User: Which target is this, and which binder does the work start from?

Advisor: The target is the sulfur relay protein TusB/DsrH from Spongiibacter, possibly one domain of it. The binder is a nanobody, a single antibody domain that mostly reads its target through three loops, CDR1, CDR2 and CDR3.

Target sequence: MTLHILQTRQSLQRALPAIAAEDCLLLLADACYLALSDTLPKSHSVYALTDDAILRGITLPDTISGIDMAEFVELSGQHTHSASW

Starting binder sequence: QVQLQESGGGLVQAGGSLRLSCAASGYTSGIDIMGWYRQAPGKEREFVAAIDYDGTTYYADSVKGRFTISRDNAKNTVYLQMNSLKPEDTAVYYCAAEETGEITYIYWGQGTQVTVSS

Structure prediction before any mutation:
Amino acid sequence: MTLHILQTRQSLQRALPAIAAEDCLLLLADACYLALSDTLPKSHSVYALTDDAILRGITLPDTISGIDMAEFVELSGQHTHSASW
Amino acid sequence: QVQLQESGGGLVQAGGSLRLSCAASGYTSGIDIMGWYRQAPGKEREFVAAIDYDGTTYYADSVKGRFTISRDNAKNTVYLQMNSLKPEDTAVYYCAAEETGEITYIYWGQGTQVTVSS
Repeated sequence: MTLHILQTRQSLQRALPAIAAEDCLLLLADACYLALSDTLPKSHSVYALTDDAILRGITLPDTISGIDMAEFVELSGQHTHSASW
Repeated sequence: QVQLQESGGGLVQAGGSLRLSCAASGYTSGIDIMGWYRQAPGKEREFVAAIDYDGTTYYADSVKGRFTISRDNAKNTVYLQMNSLKPEDTAVYYCAAEETGEITYIYWGQGTQVTVSS
């Protein structure tokens, strides 16, 4: 079970071939703009760092869970692997 | 330090159009994402639209189909074409930009007033 950490708007396309069925996505920084598009996989849990979304004025849809830094650390500890894209 | 200069605001009747412009200067590494935000009196600033260097666009649901964002990469200038304007679009519109390689800081313009009368 891998946590895929996306930091840019382009990160999703690079990560897509590597996303397994039980993997999760985390949106950081400019990847938070992906919450405004219909390109995210609907079959996977998607999280976003709330501070990065707020900085950009992005309202997260109900399908994306906003988390803080402490929750990010916990989420990373719950996955056997993390991959940054 | 990056500076952003907005222009094109004004007073317009509902159903009308305006085009906003914003030019970036003072950057050292180029400008990656550029965009527009707005703030109506008594409300928090909200996202309107953004465009990255490769031309990918992002819109708030409230403006999709009415507003079009574009940019001229040679001039590092972003434009917002606002059609079918509504009184609810009345706000100060702020240009925003991120310098290439800088993901933790957003530069802001001074804002330009858009007023849509009914």

Residues are numbered sequentially along each chain as shown, not by an antibody scheme. Every structure and outcome here is computed, a model's prediction with no laboratory test behind it.

User: What does the site on the target look like?

Advisor: It is a mixed patch. Target helices supply Q10, D30, Y33, L34, L36 and R56, and target loops supply R9, S37, D38, T39, G57, I58 and P61. So there is greasy surface from the leucines, I58 and P61, an aromatic ring at Y33, positive charge at R9 and R56, and negative charge at D30 and D38. The starting binder has no confidently predicted placement on it, so its contacts cannot be read residue by residue.

User: Trial 1 changes CDR1 of the binder, I to Y at position 33. Does this replacement weaken the interaction between the binder and the target?

Advisor: Yes, the modelled interaction weakens, so I33 stays. Neither version is placed confidently, so no contact accounts for the result. Tyrosine adds a ring but also a polar hydroxyl where isoleucine is wholly greasy, and that polarity may be unwelcome.

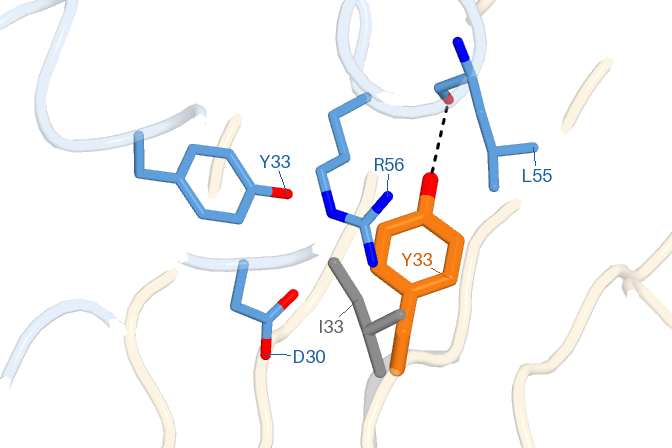
Close-up of I to Y at binder position 33, with the old side chain in gray, the new one in orange and target residues D30, Y33, L55 and R56 in blue. In every panel, a dashed line is a polar contact in that particular model; the text goes by what most predictions agree on, which may be fewer bonds.

User: Trial 2 goes back to the starting binder and turns to CDR2, with D to Y at position 52. Better, worse or a tie?

Advisor: Predicted worse, and D52 is kept. The replacement swaps a small, negatively charged side chain for a large, neutral aromatic one. The target offers positive charge at R9 and R56, so losing an acid may be the cost, though without a reliable pose on either side that is only an inference.

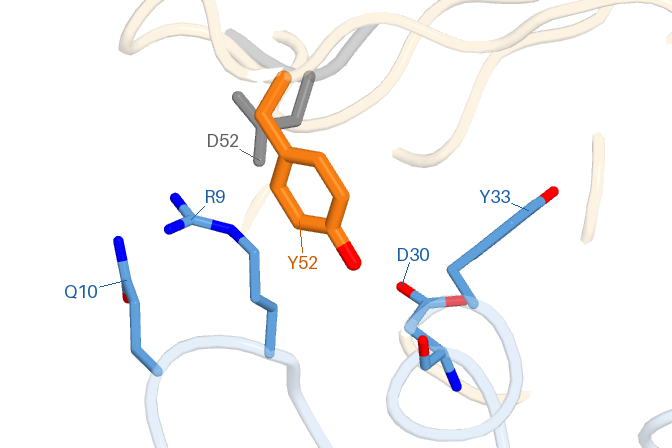
Close-up of D to Y at binder position 52, with target residues R9, Q10, D30 and Y33.

User: Trial 3 stays at that CDR2 position but keeps the charge: D to E at position 52. Could it cost the binder some of its grip on the target?

Advisor: No, the predicted grip stays about as before. With nothing gained, D52 remains in the best design so far. Glutamate is one carbon unit longer than aspartate but carries the same negative charge. Beside the tyrosine result, this suggests that the charge matters more here than the exact length, although again no dependable contacts can be listed.

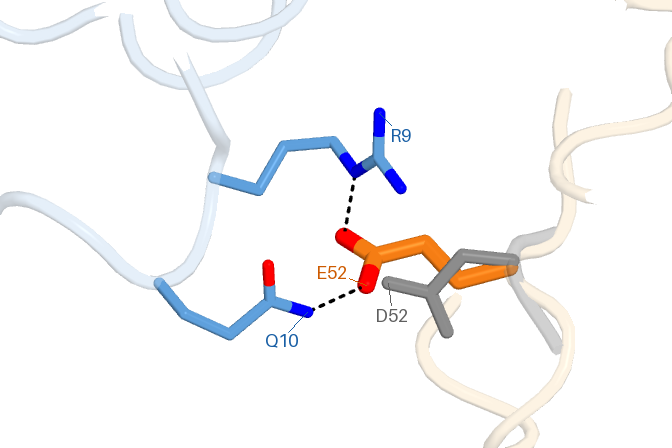
Close-up of D to E at binder position 52, with target residues R9 and Q10.

User: Trial 4 moves to CDR3, with I to T at position 106. Is that a favourable change for binding the target?

Advisor: No, it is predicted to be unfavourable, and I106 stays. Threonine is shorter than isoleucine and gives up part of its greasy surface, so lost reach is a plausible reason. The model settles on no firm placement before or after, so the contacts can't confirm it.

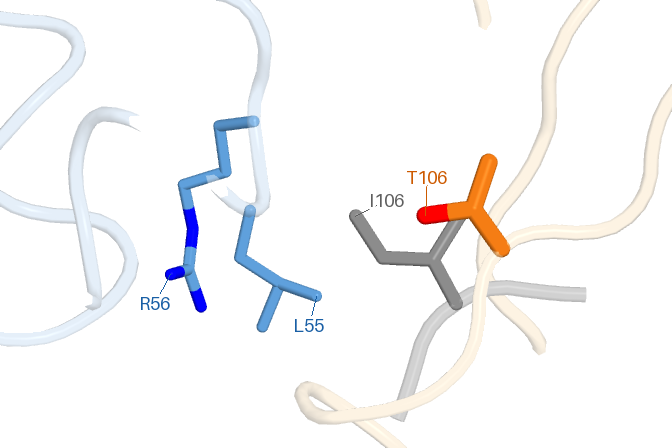
Close-up of I to T at binder position 106, with target residues L55 and R56.

User: Trial 5 returns to position 33 in CDR1, this time I to W. Does this replacement weaken the interaction?

Advisor: Yes, the interaction is expected to weaken, and I33 is retained. Tryptophan is aromatic and mostly greasy, but it is the bulkiest side chain of all, and size may be the problem. Without a trustworthy pose, a clash can be suspected but not shown.

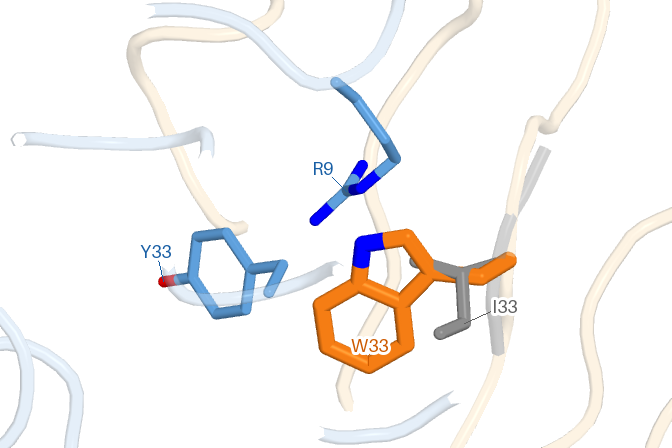
Close-up of I to W at binder position 33, with target residues R9 and Y33.

User: Trial 6 is a CDR3 replacement, E to Y at position 98. How should the variant be tagged: better, worse or tie?

Advisor: Worse, by prediction, so E98 stays. An acid gives way to a large neutral ring, and with it goes a negative charge that could have answered the target's arginines. That reading rests on charge alone, since the predicted position of the binder is uncertain in both versions.

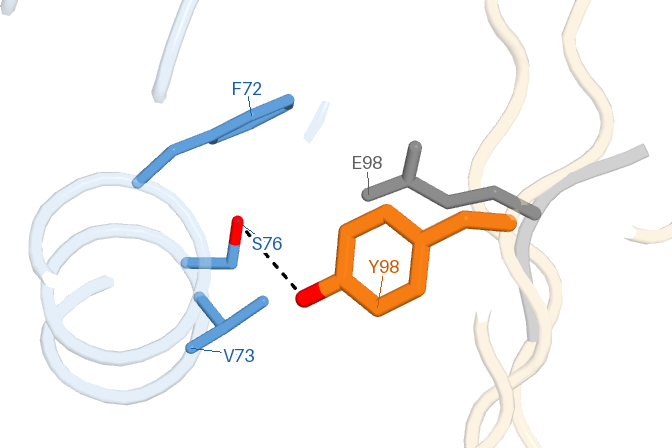
Close-up of E to Y at binder position 98, with target residues F72, V73 and S76.

User: Trial 7 reverses a charge in CDR1, with D to R at position 32. Could that cost the binder some of its grip?

Advisor: Yes, the modelled grip loosens, and D32 is kept. The replacement puts a long positive side chain where a short negative one was. On a patch containing R9 and R56, an added positive charge risks repulsion, which would fit the loss. No specific contact can be named, because the pose is unsettled throughout.

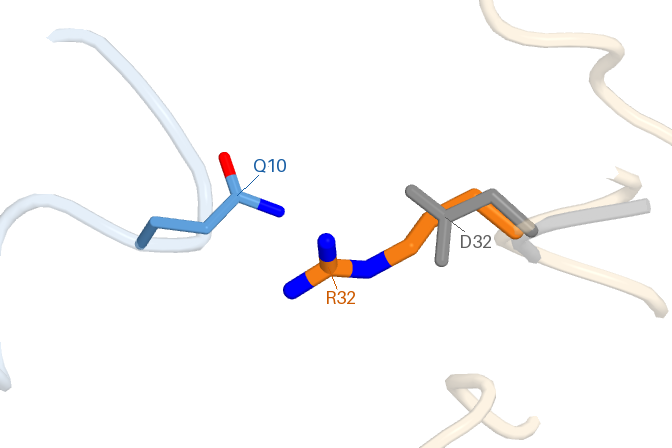
Close-up of D to R at binder position 32, with target residue Q10.

User: Trial 8 goes back to CDR3 and tries I to P at position 106. Is it favourable for binding?

Advisor: No, the prediction is unfavourable, leaving I106 in place. Proline is more compact than isoleucine and stiffens the backbone, so it may both reach less far and hold the loop in a poorer shape. The contacts are silent on which matters, as neither version docks with confidence.

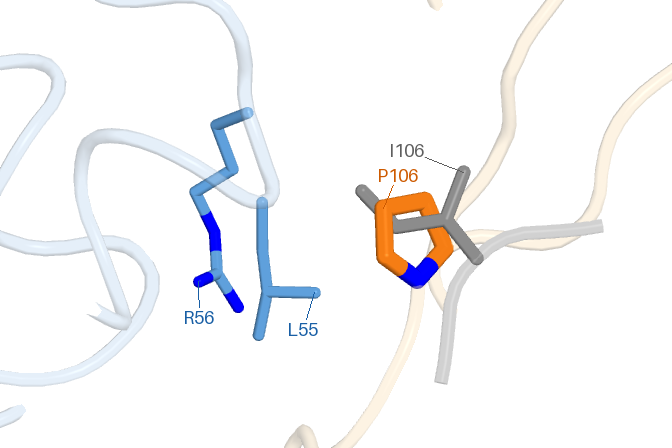
Close-up of I to P at binder position 106, with target residues L55 and R56.

User: Trial 9 opens a new CDR2 position, Y to P at position 58. Does the interaction weaken?

Advisor: Yes, a weaker interaction is predicted, and Y58 stays. The replacement removes a broad aromatic side chain that can pack and hydrogen-bond, and puts a small rigid one in its place. Loss of that surface is a reasonable guess, but there is no clear pose to check it against.

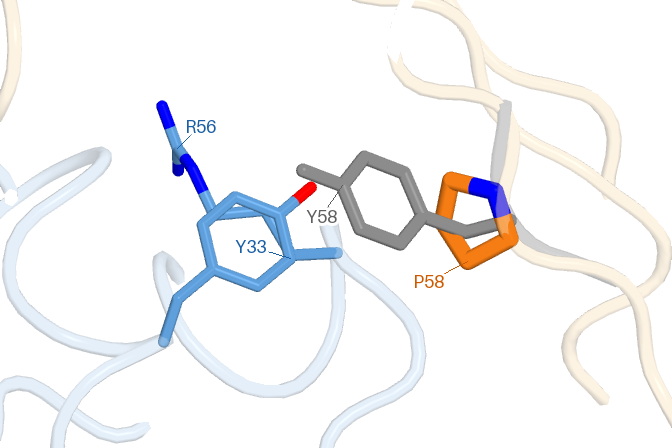
Close-up of Y to P at binder position 58, with target residues Y33 and R56.

User: Trial 10 tries Y to Q at the same CDR2 position, 58. Better, worse or a tie?

Advisor: A tie, as modelled, so the best design so far keeps Y58. Glutamine has no ring, but it is neutral, flexible and able to hydrogen-bond. Those traits may be enough to make up for the lost aromatic surface while the binder has no well-defined placement.

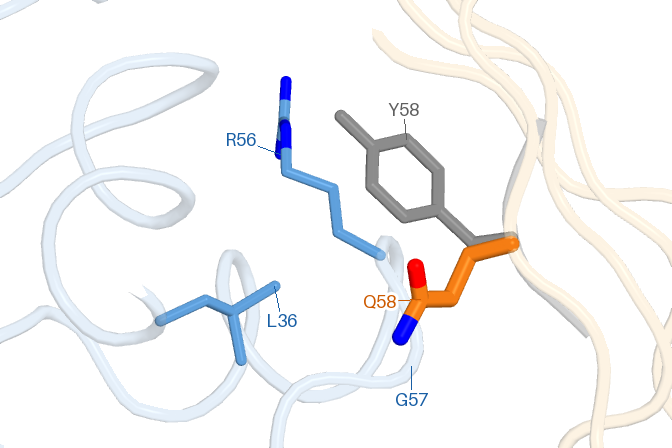
Close-up of Y to Q at binder position 58, with target residues L36, R56 and G57.

User: Trial 11 is another CDR1 replacement, I to T at position 33. Could it cost the binder some of its grip?

Advisor: Yes, the predicted grip loosens, and I33 remains. Threonine is smaller than isoleucine and carries a hydroxyl, so greasy surface shrinks and polarity rises together. Either could hurt, and with no reliable contacts in view the two can't be separated.

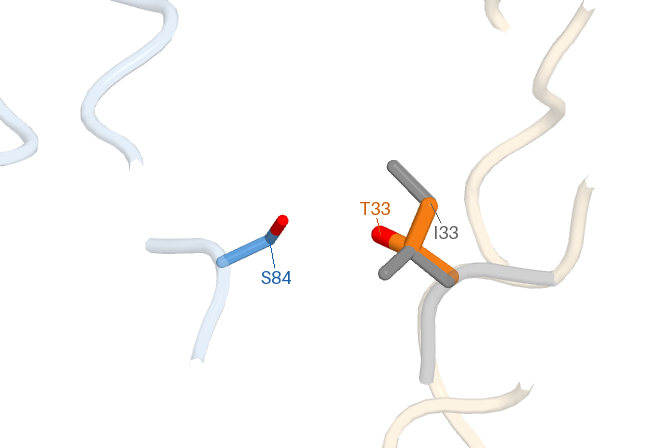
Close-up of I to T at binder position 33, with target residue S84.

User: Trial 12 puts an acid in CDR2, Y to E at position 58. Is that favourable for binding the target?

Advisor: No, it is computed to be unfavourable, and Y58 holds its place. The useful comparison is glutamine, which has nearly the same size and shape but no charge, and which came out level. That points to the negative charge as the likely burden at this position, even though no contact is resolved well enough to show what it disturbs.

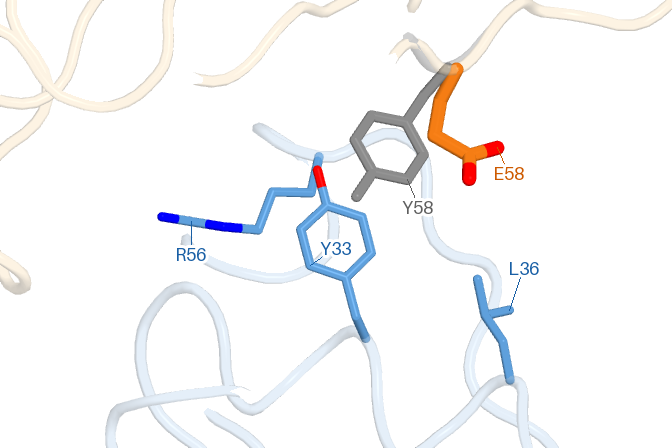
Close-up of Y to E at binder position 58, with target residues Y33, L36 and R56.

User: Trial 13 uses the shorter acid there, Y to D at position 58. Does this weaken the interaction?

Advisor: Yes, the model expects a weaker interaction, so Y58 stays again. Aspartate brings the same negative charge as glutamate with even less side chain to cover the surface. The charge explanation therefore still fits, as an inference without a confident pose behind it.

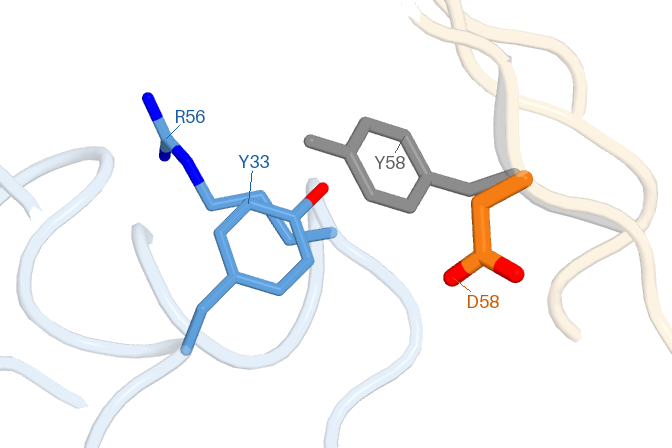
Close-up of Y to D at binder position 58, with target residues Y33 and R56.

User: Trial 14 trims a CDR3 side chain, I to A at position 106. How does the variant rank?

Advisor: Worse, on the prediction, and I106 is kept. Alanine leaves only a single methyl group, so most of the side chain's reach and greasy surface disappears. Threonine and proline, also smaller than isoleucine, fared poorly here too. The pattern is consistent, but the binder's placement is still too uncertain to show a lost contact.

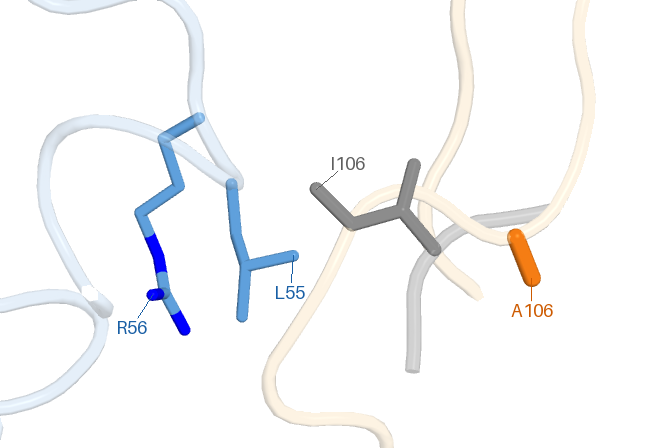
Close-up of I to A at binder position 106, with target residues L55 and R56.

User: Trial 15 takes CDR1 position 33 from I to F. Could this replacement cost the binder some of its grip?

Advisor: No, the predicted grip tightens by a large margin, and F33 is carried forward. A confident placement now appears, with F33 packed against the target's R9 and Y33. Phenylalanine offers a flat greasy ring without tyrosine's hydroxyl or tryptophan's extra bulk, which may be why it alone suits this spot.

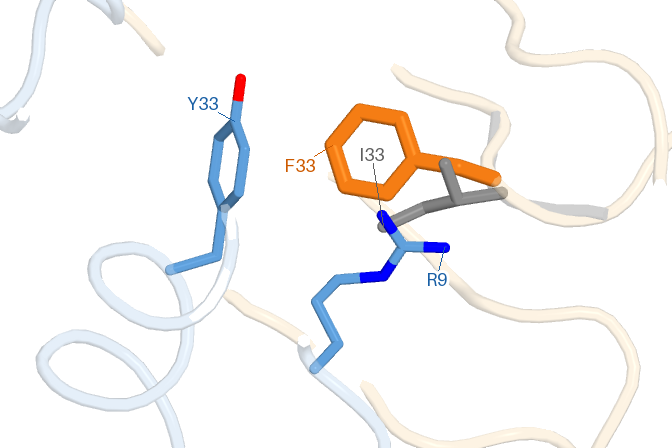
Close-up of I to F at binder position 33, with target residues R9 and Y33.

User: With F33 in the best design so far, trial 16 replaces I with R at position 106 in CDR3. Is that favourable?

Advisor: Yes, it is predicted to be favourable, and R106 joins F33 in the best design so far. Before, I106 only grazed the target's Y33. Now R106 forms a hydrogen bond with that same residue. Arginine is long and rich in hydrogen-bonding groups, so it can probably make use of a polar partner that isoleucine cannot.

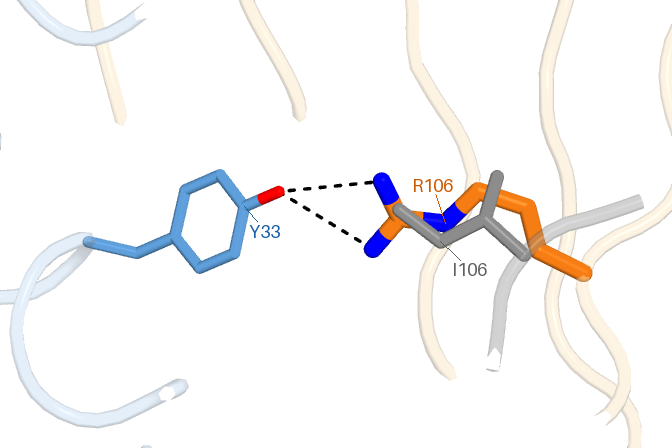
Close-up of I to R at binder position 106, with target residue Y33.

User: Trial 17 builds on F33 and R106, with T to Y at position 56 in CDR2. Does it weaken the interaction?

Advisor: Yes, the modelled interaction weakens severely, and T56 is retained. T56 made only slight contact with the target's S37 and T39, so there seemed little to lose. With tyrosine, however, the confident placement itself disappears. The likeliest reason is bulk: a large ring may not fit where a small side chain sat lightly against the loop.

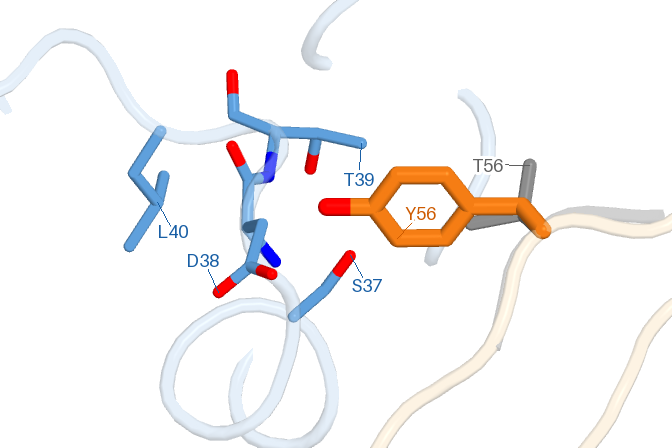
Close-up of T to Y at binder position 56, with target residues S37, D38, T39 and L40.

User: Trial 18 also starts from the design with F33 and R106, and shortens an acid in CDR3: E to D at position 98. Better, worse or a tie?

Advisor: Better, according to the prediction, and D98 is carried forward with F33 and R106. The contacts don't explain why. E98 made a salt bridge with the target's R9 while lying near the like-charged D30. D98 loses the salt bridge and still lies near D30. On paper that looks like a loss, so the cause remains open.

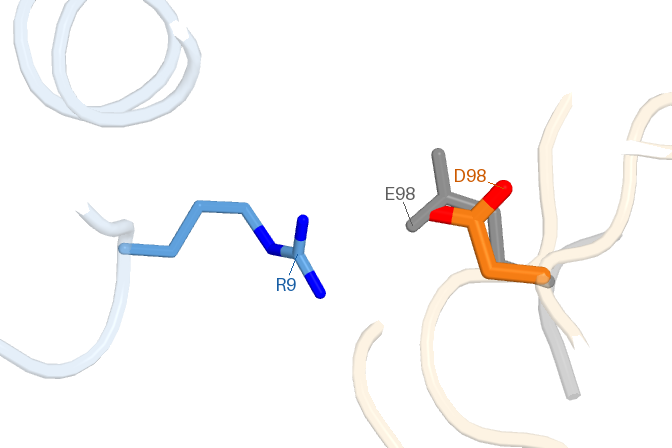
Close-up of E to D at binder position 98, with target residue R9.

User: Trial 19 keeps F33 and D98 but puts isoleucine back in CDR3, R to I at position 106. Could that cost the binder some of its grip?

Advisor: Yes, the grip is predicted to loosen drastically, so R106 stays. R106 hydrogen-bonds to the target's Y33, although it also sits near the like-charged R9. I106 keeps no lasting contact with the target. Losing the hydrogen bond is the plain candidate, and the result suggests that it outweighs any repulsion from R9.

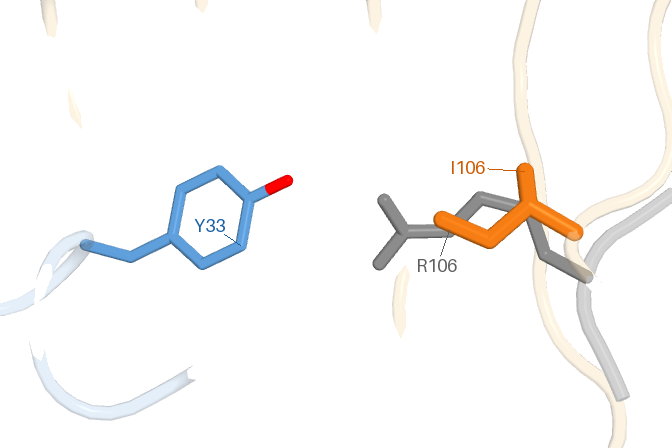
Close-up of R to I at binder position 106, with target residue Y33.

User: Which design is the overall best, and how is it predicted to sit on the target?

Advisor: The overall best carries three replacements: I to F at position 33, E to D at position 98 and I to R at position 106. It is predicted to be far better than the starting binder, and its placement is confident.

Final binder sequence: QVQLQESGGGLVQAGGSLRLSCAASGYTSGIDFMGWYRQAPGKEREFVAAIDYDGTTYYADSVKGRFTISRDNAKNTVYLQMNSLKPEDTAVYYCAADETGEITYRYWGQGTQVTVSS

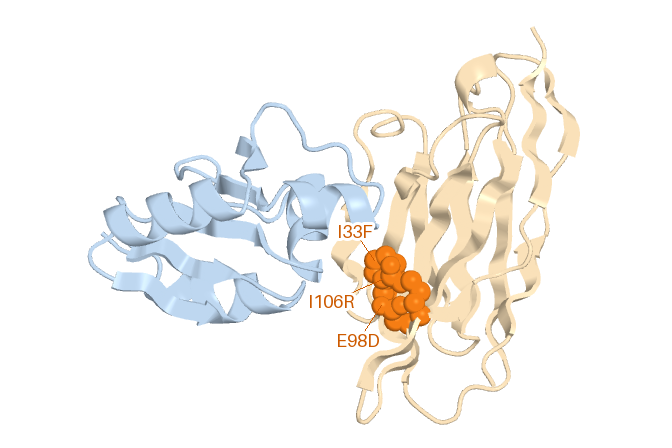
The whole final complex, with the target in pale blue, the binder in pale orange and the side chains that differ from the start as orange spheres.

User: What holds that predicted interface together?

Advisor: Two target residues are at its centre. R9 is met by salt bridges from the binder's D32 and D52, and F33 and Y58 pack against it. Y33 is packed by F33, F47 and Y58, and hydrogen-bonded by Y37 and R106. Around them, Y58 also covers L34, L36 and S37, and F47 reaches L36. D32 adds a hydrogen bond to Q10. The binder's backbone contributes too: F47 pairs with the backbone of G57, Y59 with that of L36, and the backbone of T57 hydrogen-bonds to S37.

User: So what does this target want from a binder?

Advisor: The predictions favor a greasy aromatic ring at binder position 33, set against the target's R9 and Y33. Phenylalanine is the clear choice. Tyrosine, tryptophan and threonine all ranked below isoleucine, though they were tried before any confident pose existed.

Next, they favor acids facing R9. At position 52, aspartate and glutamate came out level while tyrosine lost, and at position 32 a switch to arginine lost. Position 98 is less clear. Aspartate beat glutamate and tyrosine did worse than glutamate, yet D98 has no salt bridge and sits near the target's D30, so its benefit is unexplained.

At position 106 they favor a long side chain that can hydrogen-bond to the target's Y33. Arginine improved on isoleucine, and reverting it was costly. Threonine, proline and alanine were all worse than isoleucine in the starting binder.

At position 58, keep tyrosine, whose ring spans much of the patch in the final model. Glutamine matched it early on, but acids and proline did not. At position 56, keep the side chain small, since tyrosine there undid the predicted placement.

What to avoid, then, is negative charge at position 58, positive charge at position 32, bulk at position 56 and a short side chain at position 106.